# Substitutions in a minibinder against a DUF3347 domain-containing protein

The target was a DUF3347 domain-containing protein from Cyclobacteriaceae, and the sequence used may represent one domain of it. Its binding site was mostly helical, with leucine side chains lying among lysines and an aspartate.

Target sequence: MKKLFILAAFVFGAFFFQEVKAQIPSIPKMDLQTQVLGALNTFDGLGLSADHESKLKANNQSFTDDIFKVLNSSATDAVKKNQFLDLKKTRQNFLMGLLGQQLLGNYNKSVTNLIKPFKKQLGLAALAF

Starting binder, 63 residues: SAAEAVARVVEEYERAQREGMNYDSAEKIVDMILAVRDNFPLTDEQKEILGDILLPAIDVMQQ

Co-folded model of the target and the binder:
Amino acid sequence: MKKLFILAAFVFGAFFFQEVKAQIPSIPKMDLQTQVLGALNTFDGLGLSADHESKLKANNQSFTDDIFKVLNSSATDAVKKNQFLDLKKTRQNFLMGLLGQQLLGNYNKSVTNLIKPFKKQLGLAALAF
Amino acid sequence: SAAEAVARVVEEYERAQREGMNYDSAEKIVDMILAVRDNFPLTDEQKEILGDILLPAIDVMQQ
């Protein structure tokens, strides 16, 4: 009797422990797209106005969406390469118009540093940055 | 064959490194890698070899 109850308590405790572990939302590695957007939306030390920050966030969202649309497309890698280079060109023109040369240089340097951990996962998409 | 195609990429990469890689030579290497990946089934080892060349070539193109 007592040994049976001890065994049941142990099994219940092990099951409870597994259930808690399974119910803790695995602290998910944020998906790559969310991590990239977070890096692009890091403006510390740039001195952006609220208006410029809002416009940059909007462009960052569209740019990130377009990158991952290309990544997930059925196009060949050769076509994707050219699409990423075109996205870079369009983005850099927008950023020059918004930020001007000095701020753009500072922002691009920040983005380069923050994107570095993701470059292997980004592959060809890194060409857009 | 896949092995021959990978060997040509390695040879071109080594040549570019000796001569000083620039945007044009880096893009050539990227294009060769993409052509190999598109035309041949590759082993995991061959994919790793090409990946190890692709990243530095992309870095040069981002300069």

All structures and outcomes described here were computed, and none was tested experimentally.

The starting binder engaged the target through two helices. On helix 2, Glu27 and Asp31 formed salt bridges with target Lys81, Arg37 paired with target Asp77, and Leu34 rested against target Asp77, Lys81 and Leu124. On helix 3, Leu55 lay against target Lys120, Ile58 against target Leu124 and Leu127, and Met61 against target Leu85 and Leu127. Binder Asp59 paired with target Lys119, while binder Gln62 hydrogen-bonded to that lysine and to the backbone of target Ala126.

Each trial made one substitution in the template, meaning the best design up to that point.

## Trial 1: E27D

The E27D variant's predicted binding paralleled that of the template. Although one methylene shorter than glutamate, aspartate kept the salt bridge from helix 2 to target Lys81, suggesting that either acid could reach it. Binder Val30 also met Lys81, while binder Arg37 lost its bridge to target Asp77. The template was unchanged.

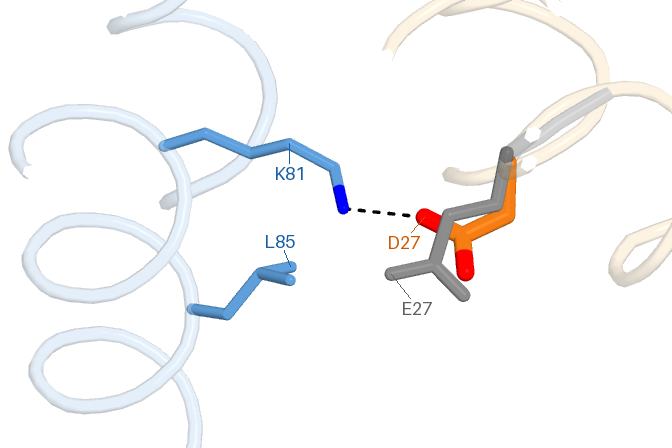
E27D beside target Lys81 and Leu85, with the old side chain in gray, the new one in orange and target residues in blue. In every panel, a dashed line is a polar contact in that particular model; some don't hold up in repeat predictions, and the text doesn't count them.

## Trial 2: Q62W

If Q62W were made, binding would probably be severely compromised. Glutamine's hydrogen bonds to target Lys119 and the Ala126 backbone gave way to tryptophan packing against target Thr112, Ile115, Lys119 and Phe129. The binder shifted on the target, and its Val30 touched target Lys81. The new packing apparently could not repay the lost polar bonds and the displacement, so Gln62 stayed.

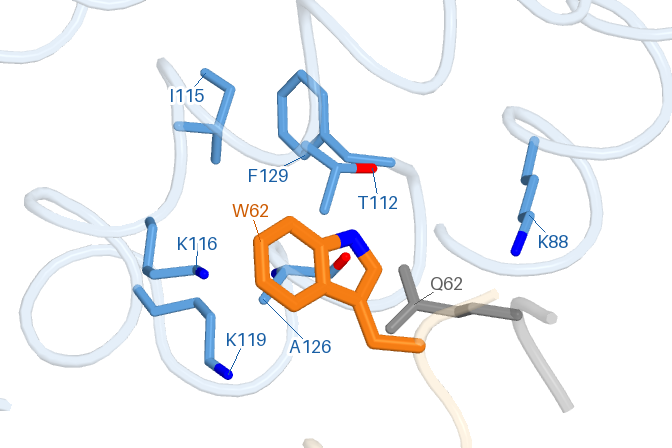
Q62W with target Lys88, Thr112, Ile115, Lys116, Lys119, Ala126 and Phe129.

## Trial 3: D31E

As I read the prediction, D31E was a loss for binding. Glutamate on helix 2 preserved aspartate's salt bridge to target Lys81 and added packing against it, so the contacts did not explain the decline. A longer, more flexible side chain may have cost more to hold in place. The substitution was dropped.

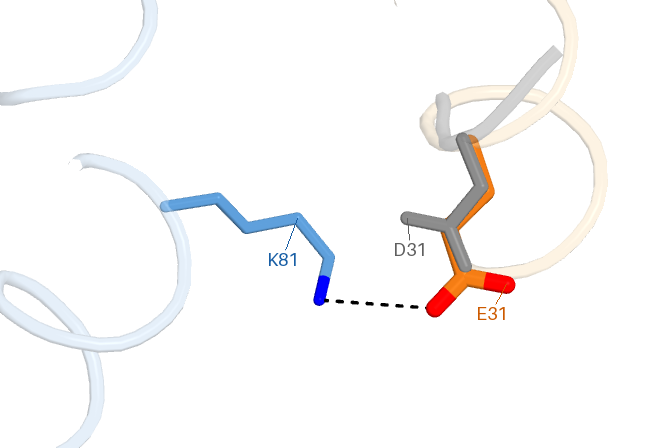
D31E next to target Lys81.

## Trial 4: I58Y

Once I58Y was made, the modelled interaction was badly undermined. Isoleucine on helix 3 had sat against target Leu124 and Leu127, whereas the tyrosine variant could not be placed reliably on the target. A large ring with a polar hydroxyl plausibly did not fit this nonpolar patch. The template kept Ile58.

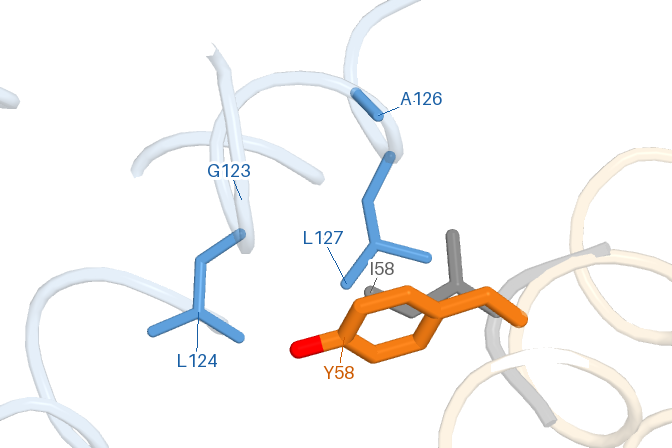
I58Y with target Gly123, Leu124, Ala126 and Leu127.

## Trial 5: I58L

The I58L variant was predicted to underperform the template by a wide margin. Leucine met target Leu124 and Leu127 just as isoleucine had, leaving no obvious cause in the contacts. The two are isomers, but isoleucine branches at the beta carbon and leucine one carbon farther out, so shape may have mattered beyond hydrophobicity. Ile58 was retained.

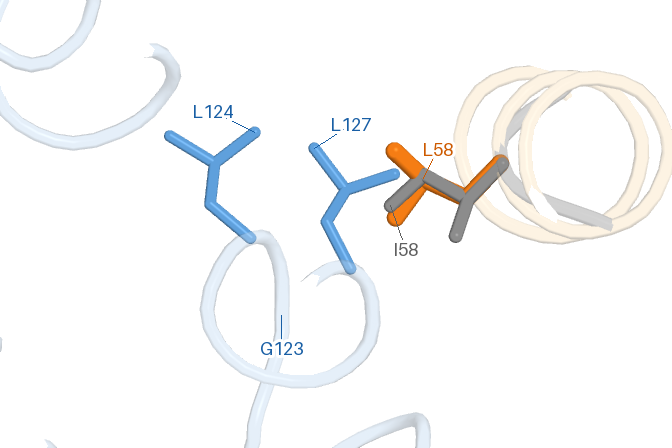
I58L near target Gly123, Leu124 and Leu127, with the old binder laid onto the new pose.

## Trial 6: Q62N

With Q62N, binding would probably be improved. The shorter amide near the end of helix 3 kept the hydrogen bond to the backbone of target Ala126, exchanged target Lys119 for Lys88 as a partner, and settled against target Leu127. Elsewhere, binder Glu48 gained a salt bridge to target Lys120, and binder Leu55 reached target Lys119.

A compact polar group seemed to seat this helix better than either glutamine or bulky tryptophan. Q62N was carried forward in the new template.

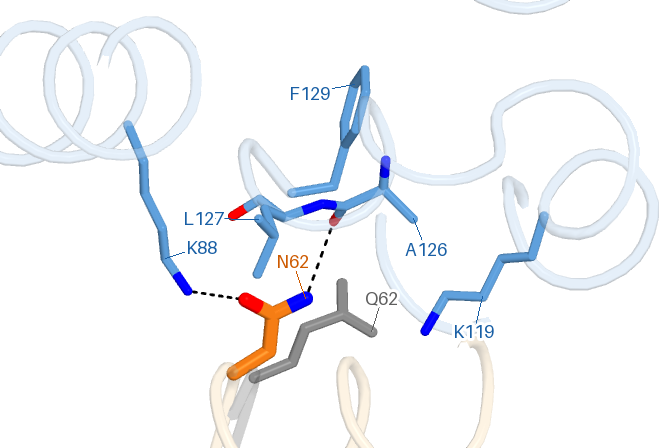
Q62N among target Lys88, Lys119, Ala126, Leu127 and Phe129.

## Trial 7: A57S

The way I saw it, A57S was a non-event for predicted binding. Neither alanine nor serine at this helix 3 position held a lasting contact with the target, so the added hydroxyl presumably had little to offer. Binder Val30 picked up contact with target Lys81 without evident benefit, and the template stood.

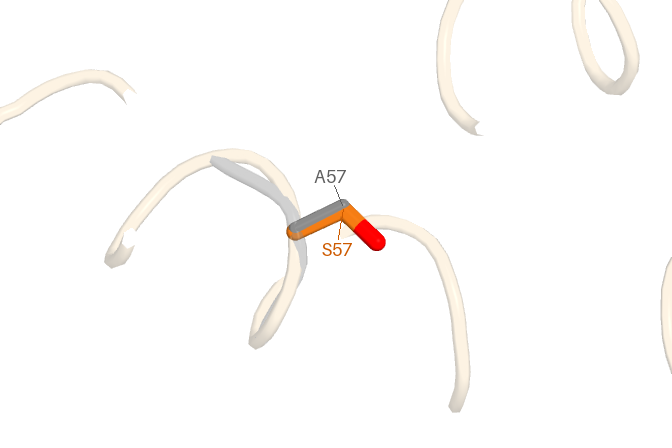
A57S with the old binder laid onto the new pose and no target residue near enough to draw.

## Trial 8: L54F

Once L54F was introduced, the computed interaction was greatly weakened. Leucine on helix 3 had only grazed target Gly123 and Leu124, and phenylalanine pressed more fully against both. However, binder Glu27 lost its packing with target Lys81, binder Glu48 its bridge to target Lys120, and binder Ile58 its contact with target Leu124. The ring may have acted as a wedge, gaining local contact at the expense of the wider interface. Leu54 remained.

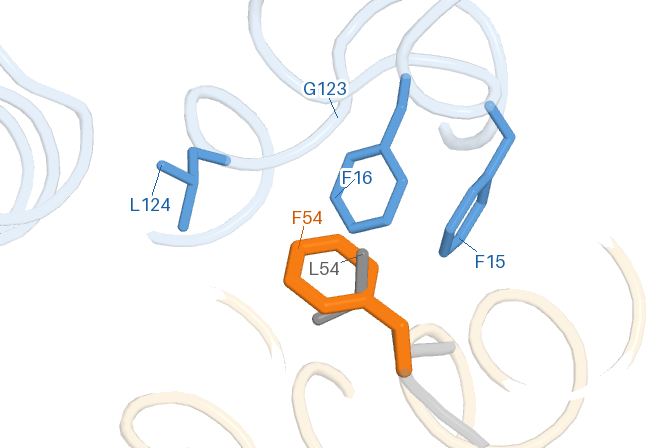
L54F with target Phe15, Phe16, Gly123 and Leu124, the old binder superposed on the new pose.

## Trial 9: L34A

The L34A variant outperformed the template in predicted binding. Leucine on helix 2 had touched target Asp77, Lys81 and Leu124, while alanine reached only Asp77. Its binder neighbours gained packing, however: Asp31 against target Lys81, Arg37 against target Asp77, and Asp38 against target Thr76. On helix 3, Ile58 lost contact with target Leu124, and Asn62 with target Leu127.

Removing bulk probably let helix 2 settle closer to the target, outweighing the hydrophobic contact given up. L34A joined Q62N in the template.

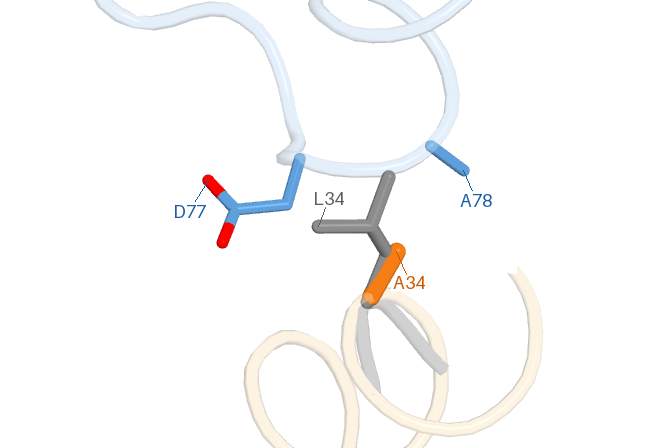
L34A beside target Asp77 and Ala78, with the old binder laid onto the new pose.

## Trial 10: I58F

If I58F were made, binding would be expected to suffer heavily. In this template, isoleucine lay against target Ala126 and Leu127. Phenylalanine kept those partners and added target Gly123 and Leu124, but binder Leu54 lost contact with that same pair. The ring seemed to displace its neighbour, consistent with the strict shape requirement suggested by tyrosine and leucine. It was not adopted.

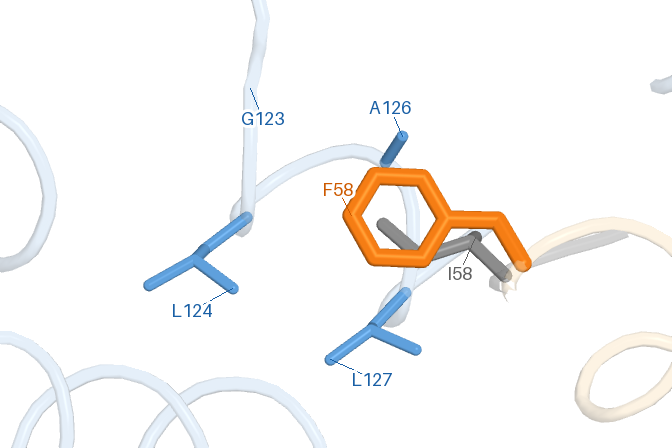
I58F with target Gly123, Leu124, Ala126 and Leu127.

## Trial 11: D31Y

To my eye, D31Y was a large loss for predicted binding. Aspartate had both packed and formed a salt bridge with target Lys81, and with tyrosine no dependable binding arrangement emerged. Losing the charge probably hurt, although the earlier glutamate result suggested that added length did too. Asp31 stayed.

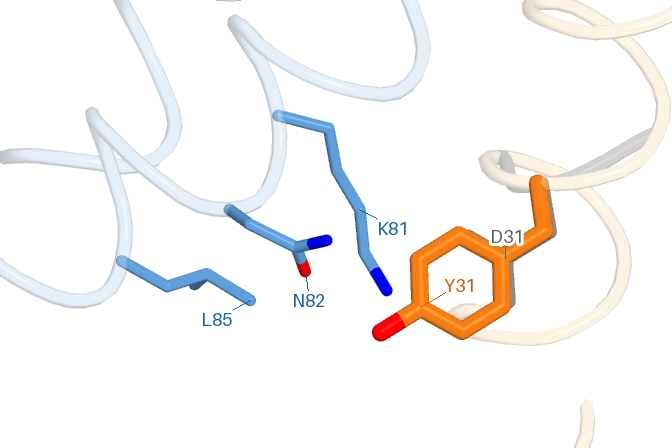
D31Y near target Lys81, Asn82 and Leu85, with the variant laid onto the earlier design's pose.

## Trial 12: L55Y

Once L55Y was made, the modelled interaction was undermined. Leucine on helix 3 had lain against target Lys119 and Lys120, but tyrosine touched only Lys119, and binder Glu48 lost its bridge to Lys120. Lysine has a long hydrocarbon stem beneath its charge, and leucine may have fitted these stems better than a rigid ring did. The template kept Leu55.

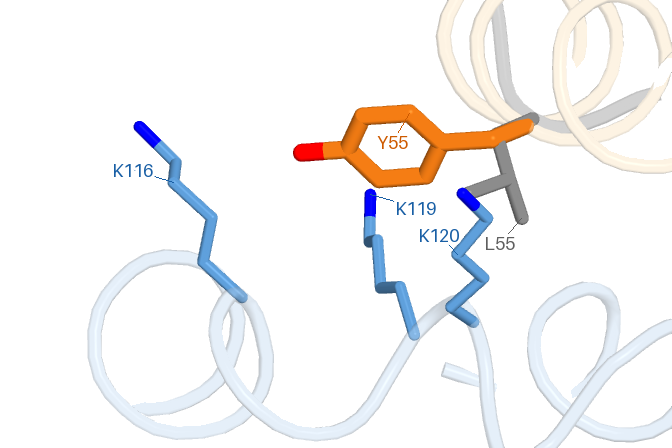
L55Y alongside target Lys116, Lys119 and Lys120.

## Trial 13: P41E

The P41E variant's computed binding roughly matched the template's. This binder loop position had no persistent target contact as either proline or glutamate, so the new charge apparently found no partner among the target's lysines. The substitution was not carried forward.

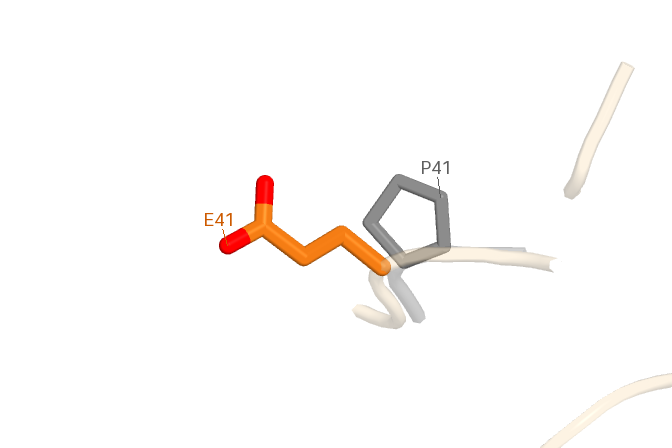
P41E, with no target residue close enough to be shown.

## Trial 14: I58V

If I58V were made, binding would probably be left about the same. Valine maintained isoleucine's contacts with target Ala126 and Leu127 despite having one carbon fewer. Unlike leucine, phenylalanine and tyrosine, it shares isoleucine's beta branch, which suggested that this position favored a compact, beta-branched shape. With no clear gain, Ile58 remained.

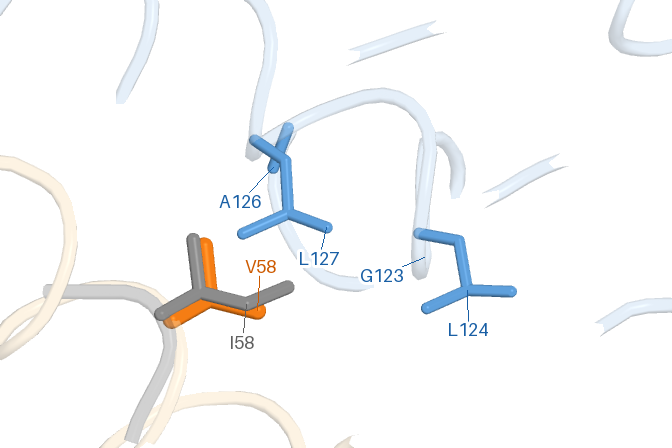
I58V with target Gly123, Leu124, Ala126 and Leu127.

## Trial 15: A34T

I took A34T to be neutral for predicted binding. Where alanine had touched only target Asp77, threonine also reached target Ala78 and Leu124. It was presumably still small enough to let helix 2 sit close, though the extra contact brought no advantage. The template retained Ala34.

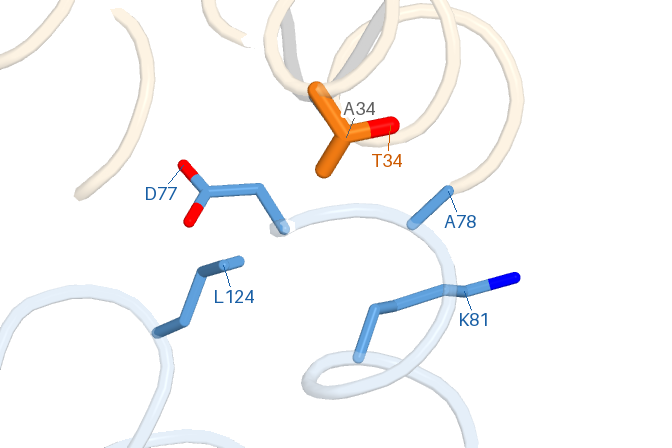
A34T among target Asp77, Ala78, Lys81 and Leu124.

## Trial 16: A34Y

With A34Y in place, the predicted interaction was severely weakened. Alanine had fitted against target Asp77, but the tyrosine variant's placement was too uncertain to assign contacts. Crowding was the likely cause, since alanine and threonine had fared best here, leucine less well and tyrosine very poorly. The substitution was discarded.

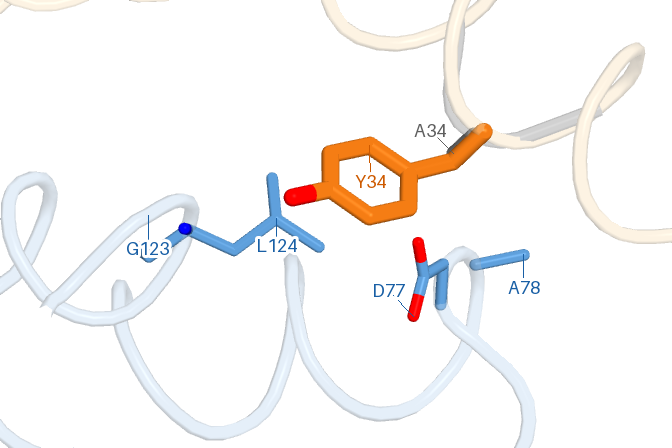
A34Y near target Asp77, Ala78, Gly123 and Leu124, with the variant superposed on the earlier design's pose.

## Trial 17: D31W

The D31W variant's predicted binding fell far short of the template's. Tryptophan only brushed target Lys81, giving up aspartate's salt bridge and packing, and new contact between binder Val30 and that lysine did not compensate. Together with glutamate and tyrosine, it pointed to a need for both negative charge and short reach. Asp31 was kept.

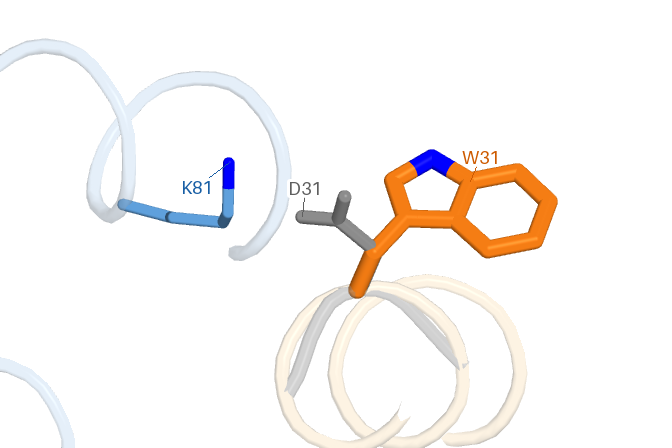
D31W beside target Lys81, with the old binder laid onto the new pose.

## Trial 18: E19N

If E19N were made, binding would probably be essentially untouched. This residue sat on binder helix 1 and made no sustained target contact before or after, which likely explained why removing its charge mattered little. The template did not change.

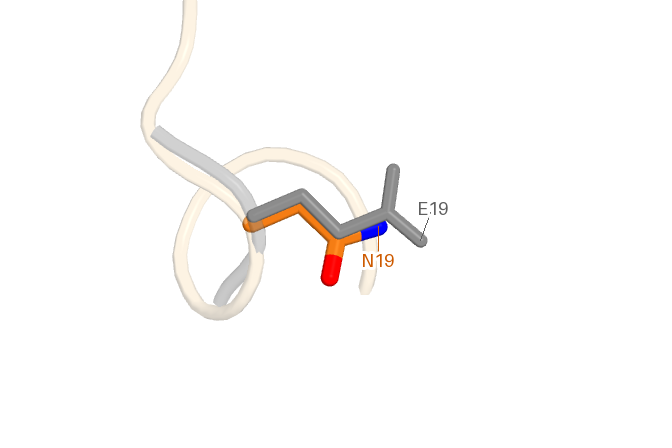
E19N, with no target residue within drawing distance.

## Trial 19: E27D

As I saw it, E27D, now alongside Q62N and L34A, was again a non-event for predicted binding. Aspartate held the salt bridge to target Lys81 but lost glutamate's packing against it, while binder Val30 came into contact with the lysine. Length appeared less important here than at binder position 31. Glu27 stayed.

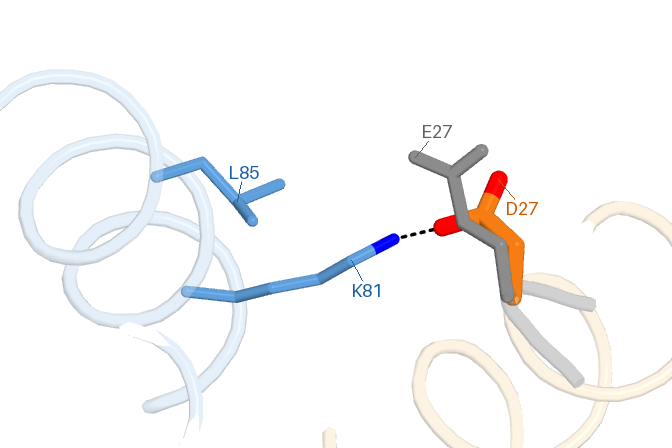
E27D with target Lys81 and Leu85.

## The final design and what the target wants

The best design carried Q62N and L34A, and was predicted to bind far better than the starting binder, with a confidently modelled interface.

Final sequence: SAAEAVARVVEEYERAQREGMNYDSAEKIVDMIAAVRDNFPLTDEQKEILGDILLPAIDVMNQ

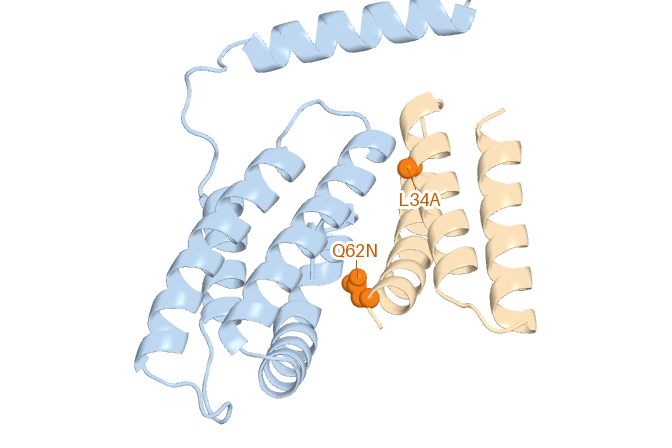
The final complex, with the target in pale blue, the binder in pale orange and the side chains changed by L34A and Q62N as orange spheres.

On binder helix 2, the predictions favored acids facing target Lys81: either glutamate or aspartate at position 27, but specifically aspartate at 31. Position 34 did best with a small side chain, alanine or threonine, close to the salt bridge between binder Arg37 and target Asp77. Binder Asp38 hydrogen-bonded to the backbone of target Asp77 and Ala78, although it also lay near Asp77's like charge.

On binder helix 3, they favored aliphatic side chains: Leu54 against target Gly123 and Leu124, Leu55 against target Lys119 and Lys120, and isoleucine or valine at 58 against target Ala126 and Leu127. Position 62 did best as asparagine, bonding to target Lys88 and the Ala126 backbone. Binder Met61 covered target Leu85 and Leu127, binder Glu48 and Asp52 paired with target Lys120, and binder Asp59 with target Lys119, though these binder residues, like Arg37 and Asp38, were never varied.

The predictions disfavored aromatic rings wherever they were tried, at binder positions 31, 34, 54, 55, 58 and 62, as well as the seemingly conservative D31E and I58L. Substitutions outside the interface, at 19, 41 and 57, made little difference. Overall, they favored compact, closely fitting side chains, with acids placed to meet the target's lysines.